# Fitting a minibinder to a gelsolin-like domain

The starting design is a helical minibinder of 88 residues. It lays its third and fourth helices against a helix and neighbouring strands of its target, a gelsolin-like domain-containing protein from the Asgard group.

Target: MVEAFEIDSDAKLTETKARASTIDTEKVLVFIDHDEKTIYLWRGAKAELFKKLMGTRVAAKLSHNYPKYRIRPITEGSEPAAFLDLLGIKRT

Starting design: NKKALKALEKFLEQLEKIVEEEDDDEKLLAKAKKLGEKVKKKNKNLKRKAFAGIILAIIGLLYDFEDAKEMQKEFIQDQLKLVRKEQQ

A model of the two together, with the target as the first chain:
């Protein structure tokens, strides 16, 4: 199961859908993969710097609710294969 | 804001040194907290509500990774990369 959230500059989460169409170069997103126990912090290349930095704070606060989950920051364009597979994004 | 970015970069560079040089977790976190207060005081005229919040968030993440020095180091280096790229 995968949960998805969008982060604003006030470090607030708004629930969104865990799918490829949610990806937006101006957004900072959090994806929680419960099967892999991983919190992905996805940072759009055109997102404001303070939003990217506040995203890390949000991910850290989330990790208190998900013990033993790993936090993985992801920069747009350098997404690991596991993240792309999670959202059904083809590499070819 | 050019001045805020430079102050944040310097803060992160000093944090990187603390994490690399201090083996005692309690001393590491105390030094990081003290540095954060010094940086906030020195830069209070930047008038960025978010600036103080970013300093506190970075320190909070060091606390959240207190048993994982390699994660603390990787986190700081990632934040430095973001700040430096923004200044280009």
């Amino acid at each position: 199961m995968v949960e998805a959230f969008e982060i604003d500059s006030d470090a607030k989460l708004t629930e969104t859908k865990a799918r490829a169409s949610t990806i937006d170069t101006e957004k900072v997103l959090v994806f929680i993969d419960h099967d892999e126990k991983t919190i992905y912090l996805w940072r759009g290349a055109k997102a404001e710097l303070f939003k990217k930095l506040m995203g890390t704070r949000v991910a850290a606060k989330l990790s208190h609710n998900y013990p033993k989950y790993r936090i993985r920051p992801i920069t747009e364009g350098s997404e690991p294969a596991a993240f792309l597979d999670l959202l059904g994004i083809k590499r070819t | 804001n050019k001045k805020a970015l430079k102050a944040l970069e310097k803060f992160l560079e000093q944090l990187e040194k603390i994490v690399e040089e201090e083996d005692d977790d309690e001393k590491l976190l105390a030094k990081a907290k003290k540095l954060g207060e010094k940086v906030k005081k020195k830069n209070k005229n930047l008038k960025r509500k978010a600036f103080a919040g970013i300093i506190l968030a970075i320190i909070g993440l060091l606390y959240d990774f207190e048993d994982a020095k390699e994660m603390q180091k990787e986190f700081i280096q990632d934040q430095l990369k973001l700040v430096r790229k923004e200044q280009q």

Residues belong to the binder unless marked as the target's. Along helix 3, Ala50, Ile54, Ala57 and Leu61 follow the target helix from Phe50 to Ala60, while Asp64 and Phe65 reach target His64 and Ile71. On helix 4, Phe75, Leu82 and Glu86 meet target Thr56, Lys52 and Leu49, and Asp78 forms a salt bridge with target Arg43.

All structures and outcomes here are computed predictions, with nothing measured in a lab. Each mutant is built from and compared with the best design so far, called the reference.

## The face of helices 3 and 4

Problem: Is swapping Ala57 to Asn and Leu82 to Val harmful or helpful to the complex?

Solution: Very helpful, by prediction, and this mutant becomes the reference. Asn57 keeps alanine's contact with target Arg57, reaches target Met54 and hydrogen-bonds to the backbone of target Leu53. The smaller Val82 keeps target Arg43 and Lys52 and adds Leu53. Either swap could explain the gain.

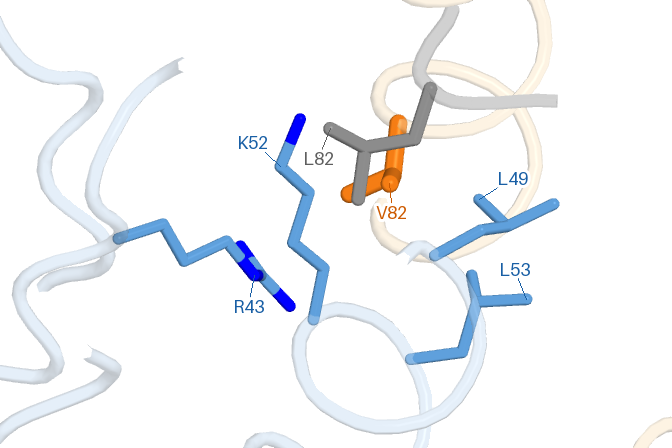
Leu82 (gray) to Val (orange), with target Arg43, Leu49, Lys52 and Leu53 in blue. Each close-up shows one of several predicted models, with close polar atoms joined by dashes; the discussion ignores those that don't recur across predictions.

Problem: Is the mutant with Leu8 to Glu, Phe75 to Asp and Glu86 to Pro a poorer binder?

Solution: Yes, far poorer in the prediction, with no reliable placement. Phe75 had covered target Thr56, Ala60 and Ile71, a patch probably ill suited to a charge. Proline may also distort helix 4.

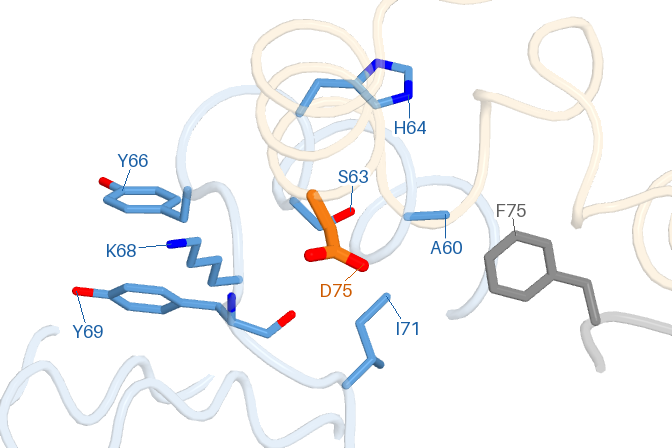
Phe75 to Asp, overlaid on the reference pose near target Ala60 and Ile71.

Problem: Do Asn57 to Trp and Phe65 to Leu bring stronger binding?

Solution: No, predicted binding weakens sharply. Tryptophan reaches target Ala11 but gives up the hydrogen bond to target Leu53, while Leu65 keeps target Ala60 and loses His64.

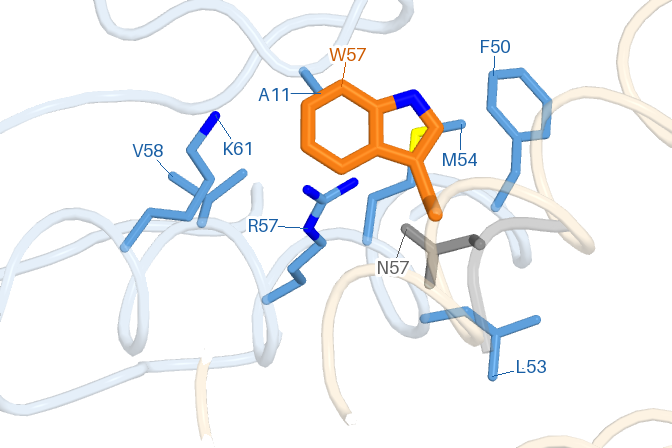
Asn57 to Trp among target Ala11, Leu53, Met54 and Arg57.

Problem: Do Phe65 to His, Phe75 to Leu and Val82 to Tyr strengthen or weaken the complex?

Solution: They greatly weaken the modelled complex, leaving its arrangement uncertain. Both phenylalanines had touched target Ala60, and tyrosine may be too bulky for valine's place.

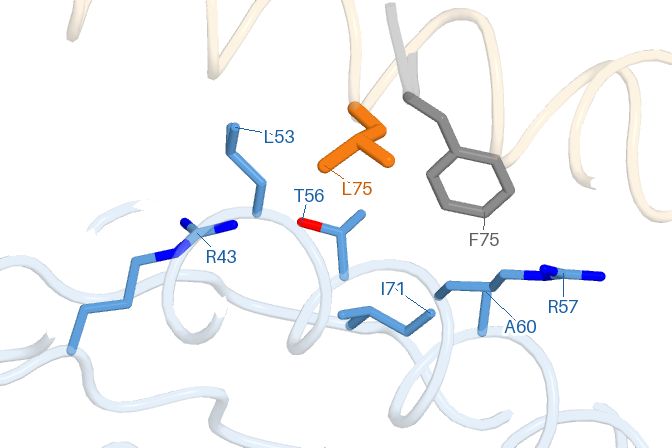
Phe75 to Leu, overlaid on the reference pose near target Thr56, Ala60 and Ile71.

## Around the target's arginines

Problem: Up, down or flat: binding after Leu5 to Arg, Leu8 to Phe and Asp64 to Lys?

Solution: Far down, as computed, with no dependable pose. The leucines only grazed target Leu49, but Asp64 paired with target Arg57, which lysine would probably repel.

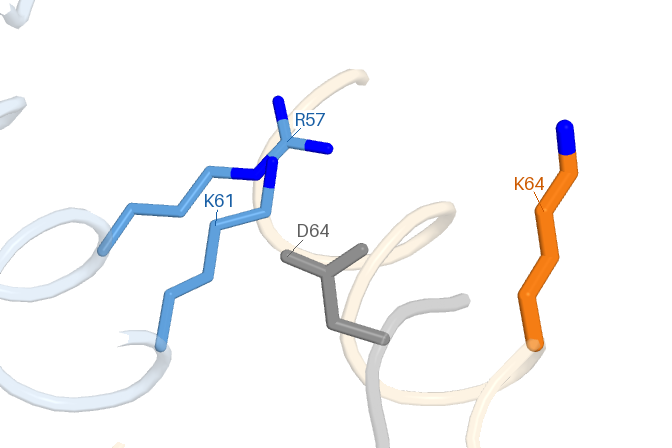
Asp64 to Lys, overlaid on the reference pose beside target Arg57 and Lys61.

Problem: Are Asp64 to Gln and Asp78 to Ala harmful or helpful?

Solution: Very harmful to predicted binding, and the placement becomes unclear. Neutral side chains cannot keep the salt bridges to target Arg57 and Arg43, suggesting that at least one matters.

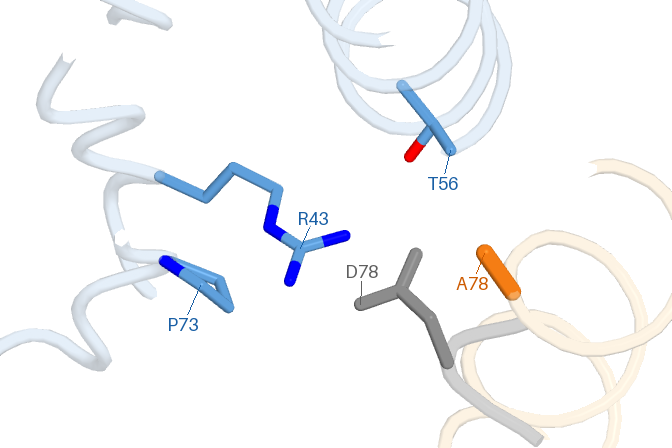
Asp78 to Ala near target Arg43, Thr56 and Pro73.

Problem: Do Leu61 to Arg and Phe65 to Tyr make a poorer binder?

Solution: Yes, a much poorer one is expected, and no convincing pose emerges. Leu61 lay against target Thr56 and Arg57, where another positive charge is probably unwelcome.

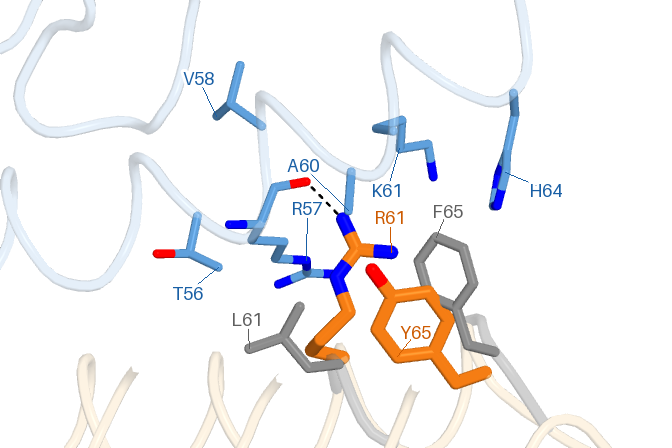
Leu61 to Arg and Phe65 to Tyr near target Thr56, Arg57, Ala60 and His64.

## The entrance to helix 3

Problem: Do Arg48 to Ser and Ala50 to Ser bring stronger binding?

Solution: Yes, stronger binding is predicted, and both serines join the reference. Loop position 48 has no lasting target contact before or after, and Ser50 only brushes target Phe50. The contacts do not explain this gain.

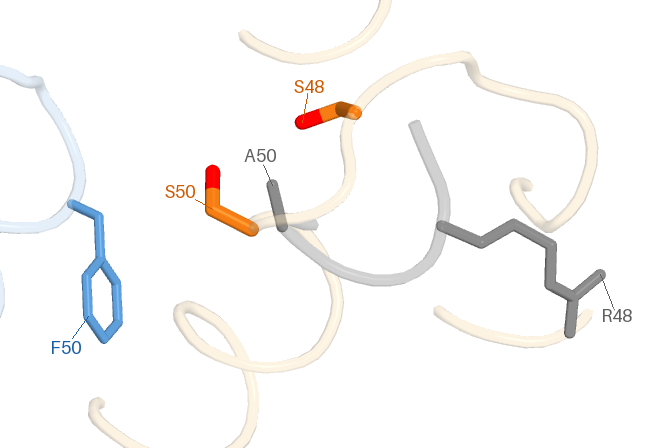
Arg48 to Ser and Ala50 to Ser, with target Phe50.

## Helix 4 and its surroundings

Problem: Do Asp78 to Tyr and Val82 to Asp strengthen or weaken the complex?

Solution: They weaken it severely in the prediction, which finds no trustworthy fit. Tyrosine removes the charge that paired with target Arg43, while aspartate probably suits target Leu53 less than nonpolar valine does.

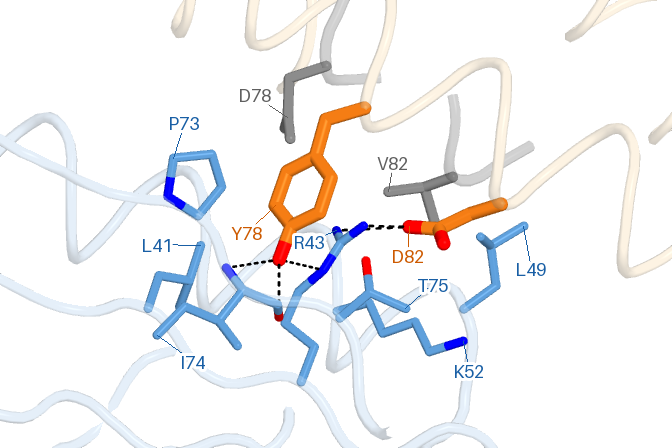
Asp78 to Tyr and Val82 to Asp near target Arg43, Lys52 and Pro73.

Problem: Up, down or flat: binding after Gln79 to Glu and Gln87 to Leu?

Solution: Steeply down, by prediction, with the pose unresolved. Gln87 had no stable contact, but Gln79 hydrogen-bonded to target Thr56 and the backbone of target Leu53. Glutamate is similar in shape but lacks the amide's hydrogen-bond donor.

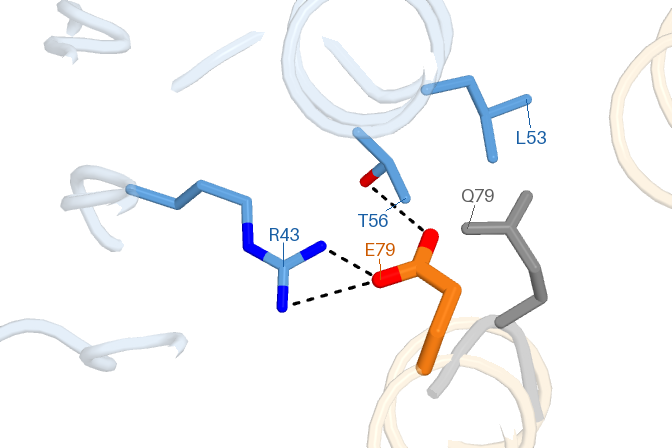
Gln79 to Glu near target Arg43, Leu53 and Thr56.

Problem: Are Met71 to Glu and Gln79 to Glu harmful or helpful?

Solution: Very harmful, as modelled, again without a reliable placement. Met71 had no regular target partner, so suspicion falls on the recurring Glu79.

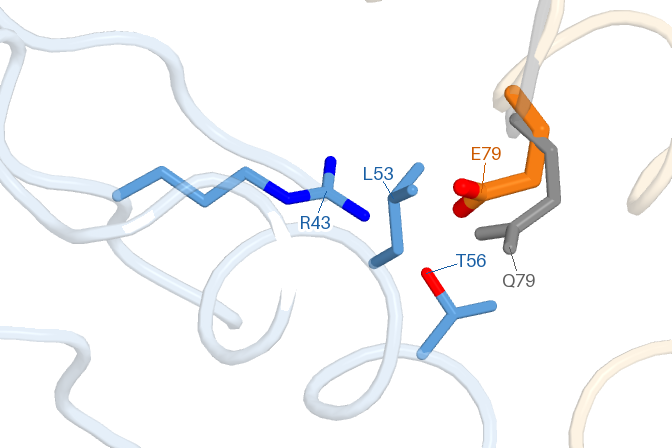
Gln79 to Glu, overlaid on the reference pose beside target Arg43, Leu53 and Thr56.

Problem: Is the mutant with Phe75 to Ile and Gln79 to Glu a poorer binder?

Solution: Yes, it is predicted to be far poorer. Ile75 keeps target Thr56 but loses Ala60. Glu79 still hydrogen-bonds to target Thr56, but its backbone bond to target Leu53 is gone.

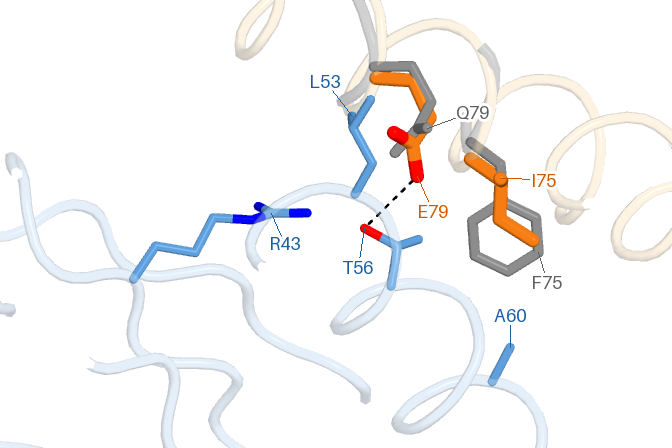
Phe75 to Ile and Gln79 to Glu near target Leu53, Thr56 and Ala60.

Problem: Do Phe75 to Ile, Lys81 to Asn and Gln87 to Leu bring stronger binding?

Solution: Yes, computed binding improves, and all three enter the reference. Position 75 shifts from target Thr56 and Ala60 to target Ile71 and Pro73, nonpolar partners for isoleucine. Gln72 gains hydrogen bonds to the backbone of target Tyr69 and Ile71, while positions 81 and 87 still lack steady contacts. No swap earns sole credit, but Ile75 and Leu87 are tolerated here, further implicating Glu79 in their earlier losses.

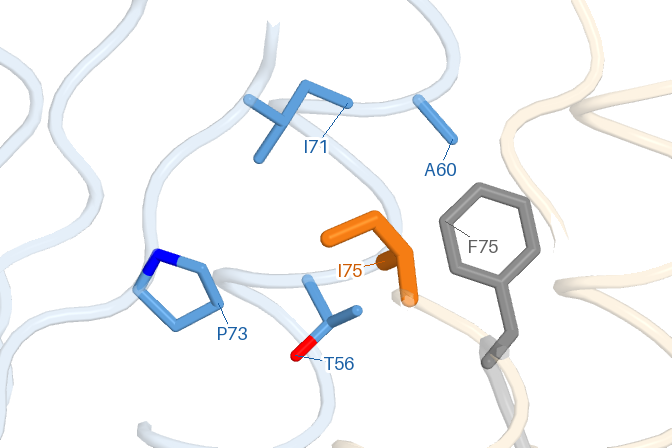
Phe75 to Ile among target Thr56, Ala60, Ile71 and Pro73.

Problem: Do Ala68 to Val, Gln79 to Glu and Glu86 to Asp strengthen or weaken the complex?

Solution: They greatly weaken the predicted complex, and its pose is uncertain. Ala68 had touched target His64 and Glu86 target Leu49, so the lost Gln79 amide is only one possible cause.

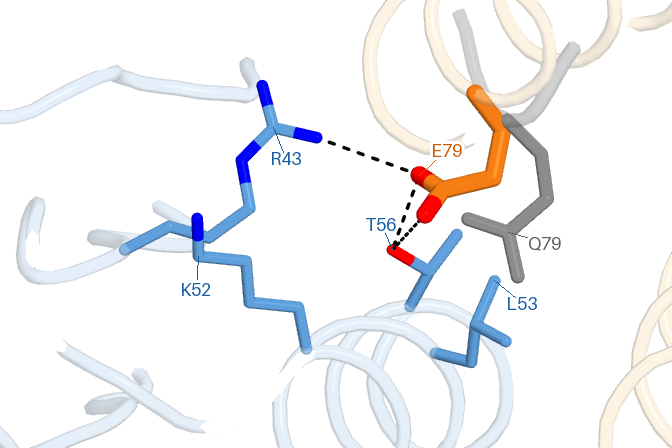
Gln79 to Glu near target Lys52, Leu53 and Thr56.

## The loop beside the target's strand

Problem: Up, down or flat: binding after Glu26 to Asp and Met71 to Glu?

Solution: Down, in the prediction. Position 26 has no steady contact either way. Glu71 newly touches target Arg70 and bonds to the backbone of target Ile71, but Gln72 loses its bonds to the target backbone, apparently a poor trade.

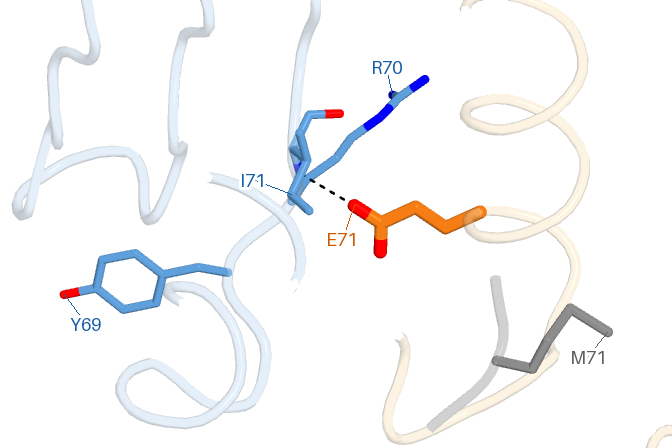
Met71 to Glu near target Tyr69, Arg70 and Ile71, with the reference overlaid on the new pose.

## Facing the target's Leu49 and Leu53

Problem: Are Gln77 to Lys and Glu86 to Asp harmful or helpful?

Solution: Neither; predicted binding is about the same, and the reference stays. Position 77 remains without a steady partner, and the shorter Asp86 still reaches target Leu49. Gln72 loses its backbone bonds here too, so they may be dispensable.

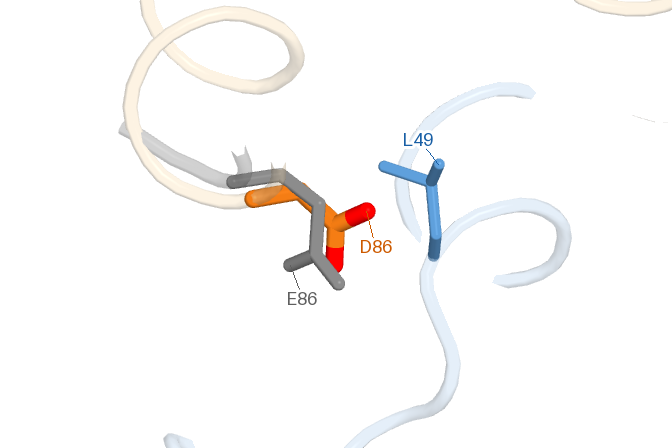
Glu86 to Asp beside target Leu49.

Problem: Do Leu5 to Lys and Gln79 to Glu make a poorer binder?

Solution: Yes, far poorer, as computed. Neither residue at position 5 holds a target contact. Glu79 gains a salt bridge with target Arg43 but loses the backbone bond to target Leu53, and Val82 and Val83 lose that leucine too.

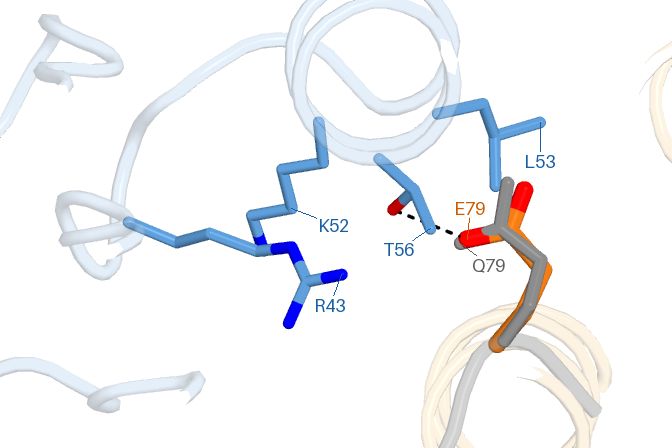
Gln79 to Glu among target Arg43, Lys52, Leu53 and Thr56.

Problem: Do Ile58 to Phe and Gln79 to Glu bring stronger binding?

Solution: No, modelled binding weakens. The salt bridge to target Arg43 again appears, with the same losses at target Leu53. Position 58 has no lasting target contact, leaving the milder drop unexplained.

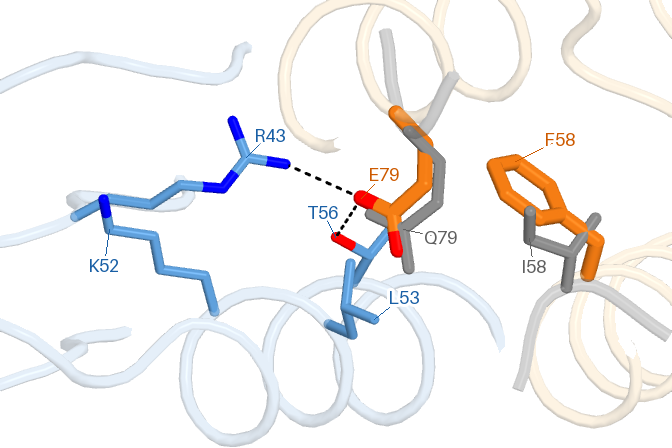
Ile58 to Phe and Gln79 to Glu, with target Arg43, Leu53 and Thr56.

Problem: Do Asn57 to Ser, Ala68 to Val and Gln79 to Asp strengthen or weaken the complex?

Solution: They are predicted to weaken it greatly, leaving no clear pose. Asn57 and Gln79 both touched target Leu53. Their shorter replacements may fall short of it, and aspartate also lacks the amide donor.

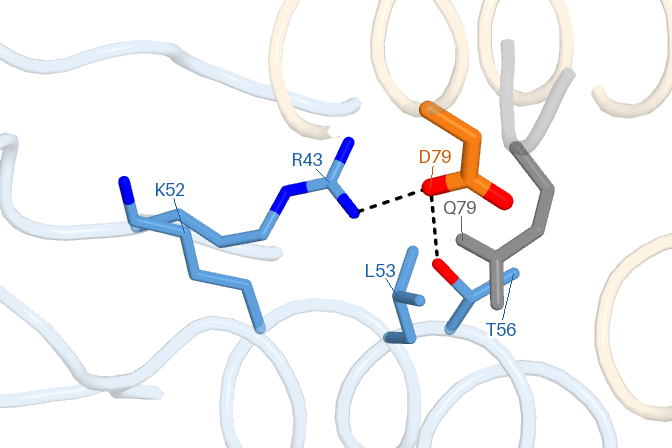
Gln79 to Asp near target Arg43, Leu53 and Thr56.

## What this target wants

The best design overall carries Arg48 to Ser, Ala50 to Ser, Ala57 to Asn, Phe75 to Ile, Lys81 to Asn, Leu82 to Val and Gln87 to Leu. Its interface is confidently modelled, and it is predicted to bind far better than the start.

Final design: NKKALKALEKFLEQLEKIVEEEDDDEKLLAKAKKLGEKVKKKNKNLKSKSFAGIILNIIGLLYDFEDAKEMQKEIIQDQLNVVRKELQ

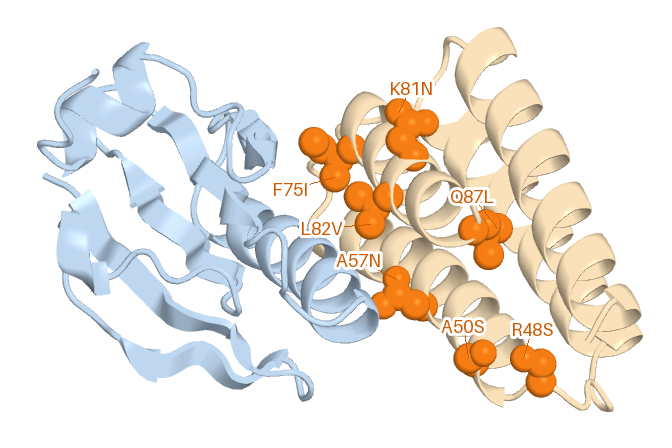
The final complex, with the target pale blue, the binder pale orange and changed side chains as orange spheres.

The predictions favor neutral amides around target Leu53: Asn57, and especially Gln79 with its backbone hydrogen bond. They favor nonpolar side chains at Ile54, Leu61, Phe65, Val82 and Val83 along the target helix, with Ile75 against the strand. Acids at Asp64, Glu74 and Asp78 pair with target Arg57, Arg70 and Arg43, respectively.

Because the swaps came in groups, the warnings are inferences. The best supported is to avoid an acid at position 79, since every mutant carrying one fares worse, even with a new salt bridge. The predictions also disfavor mutants that put charges at 61, 75 or 82, place large aromatics at 57 or 82, or remove the acids at 64 and 78.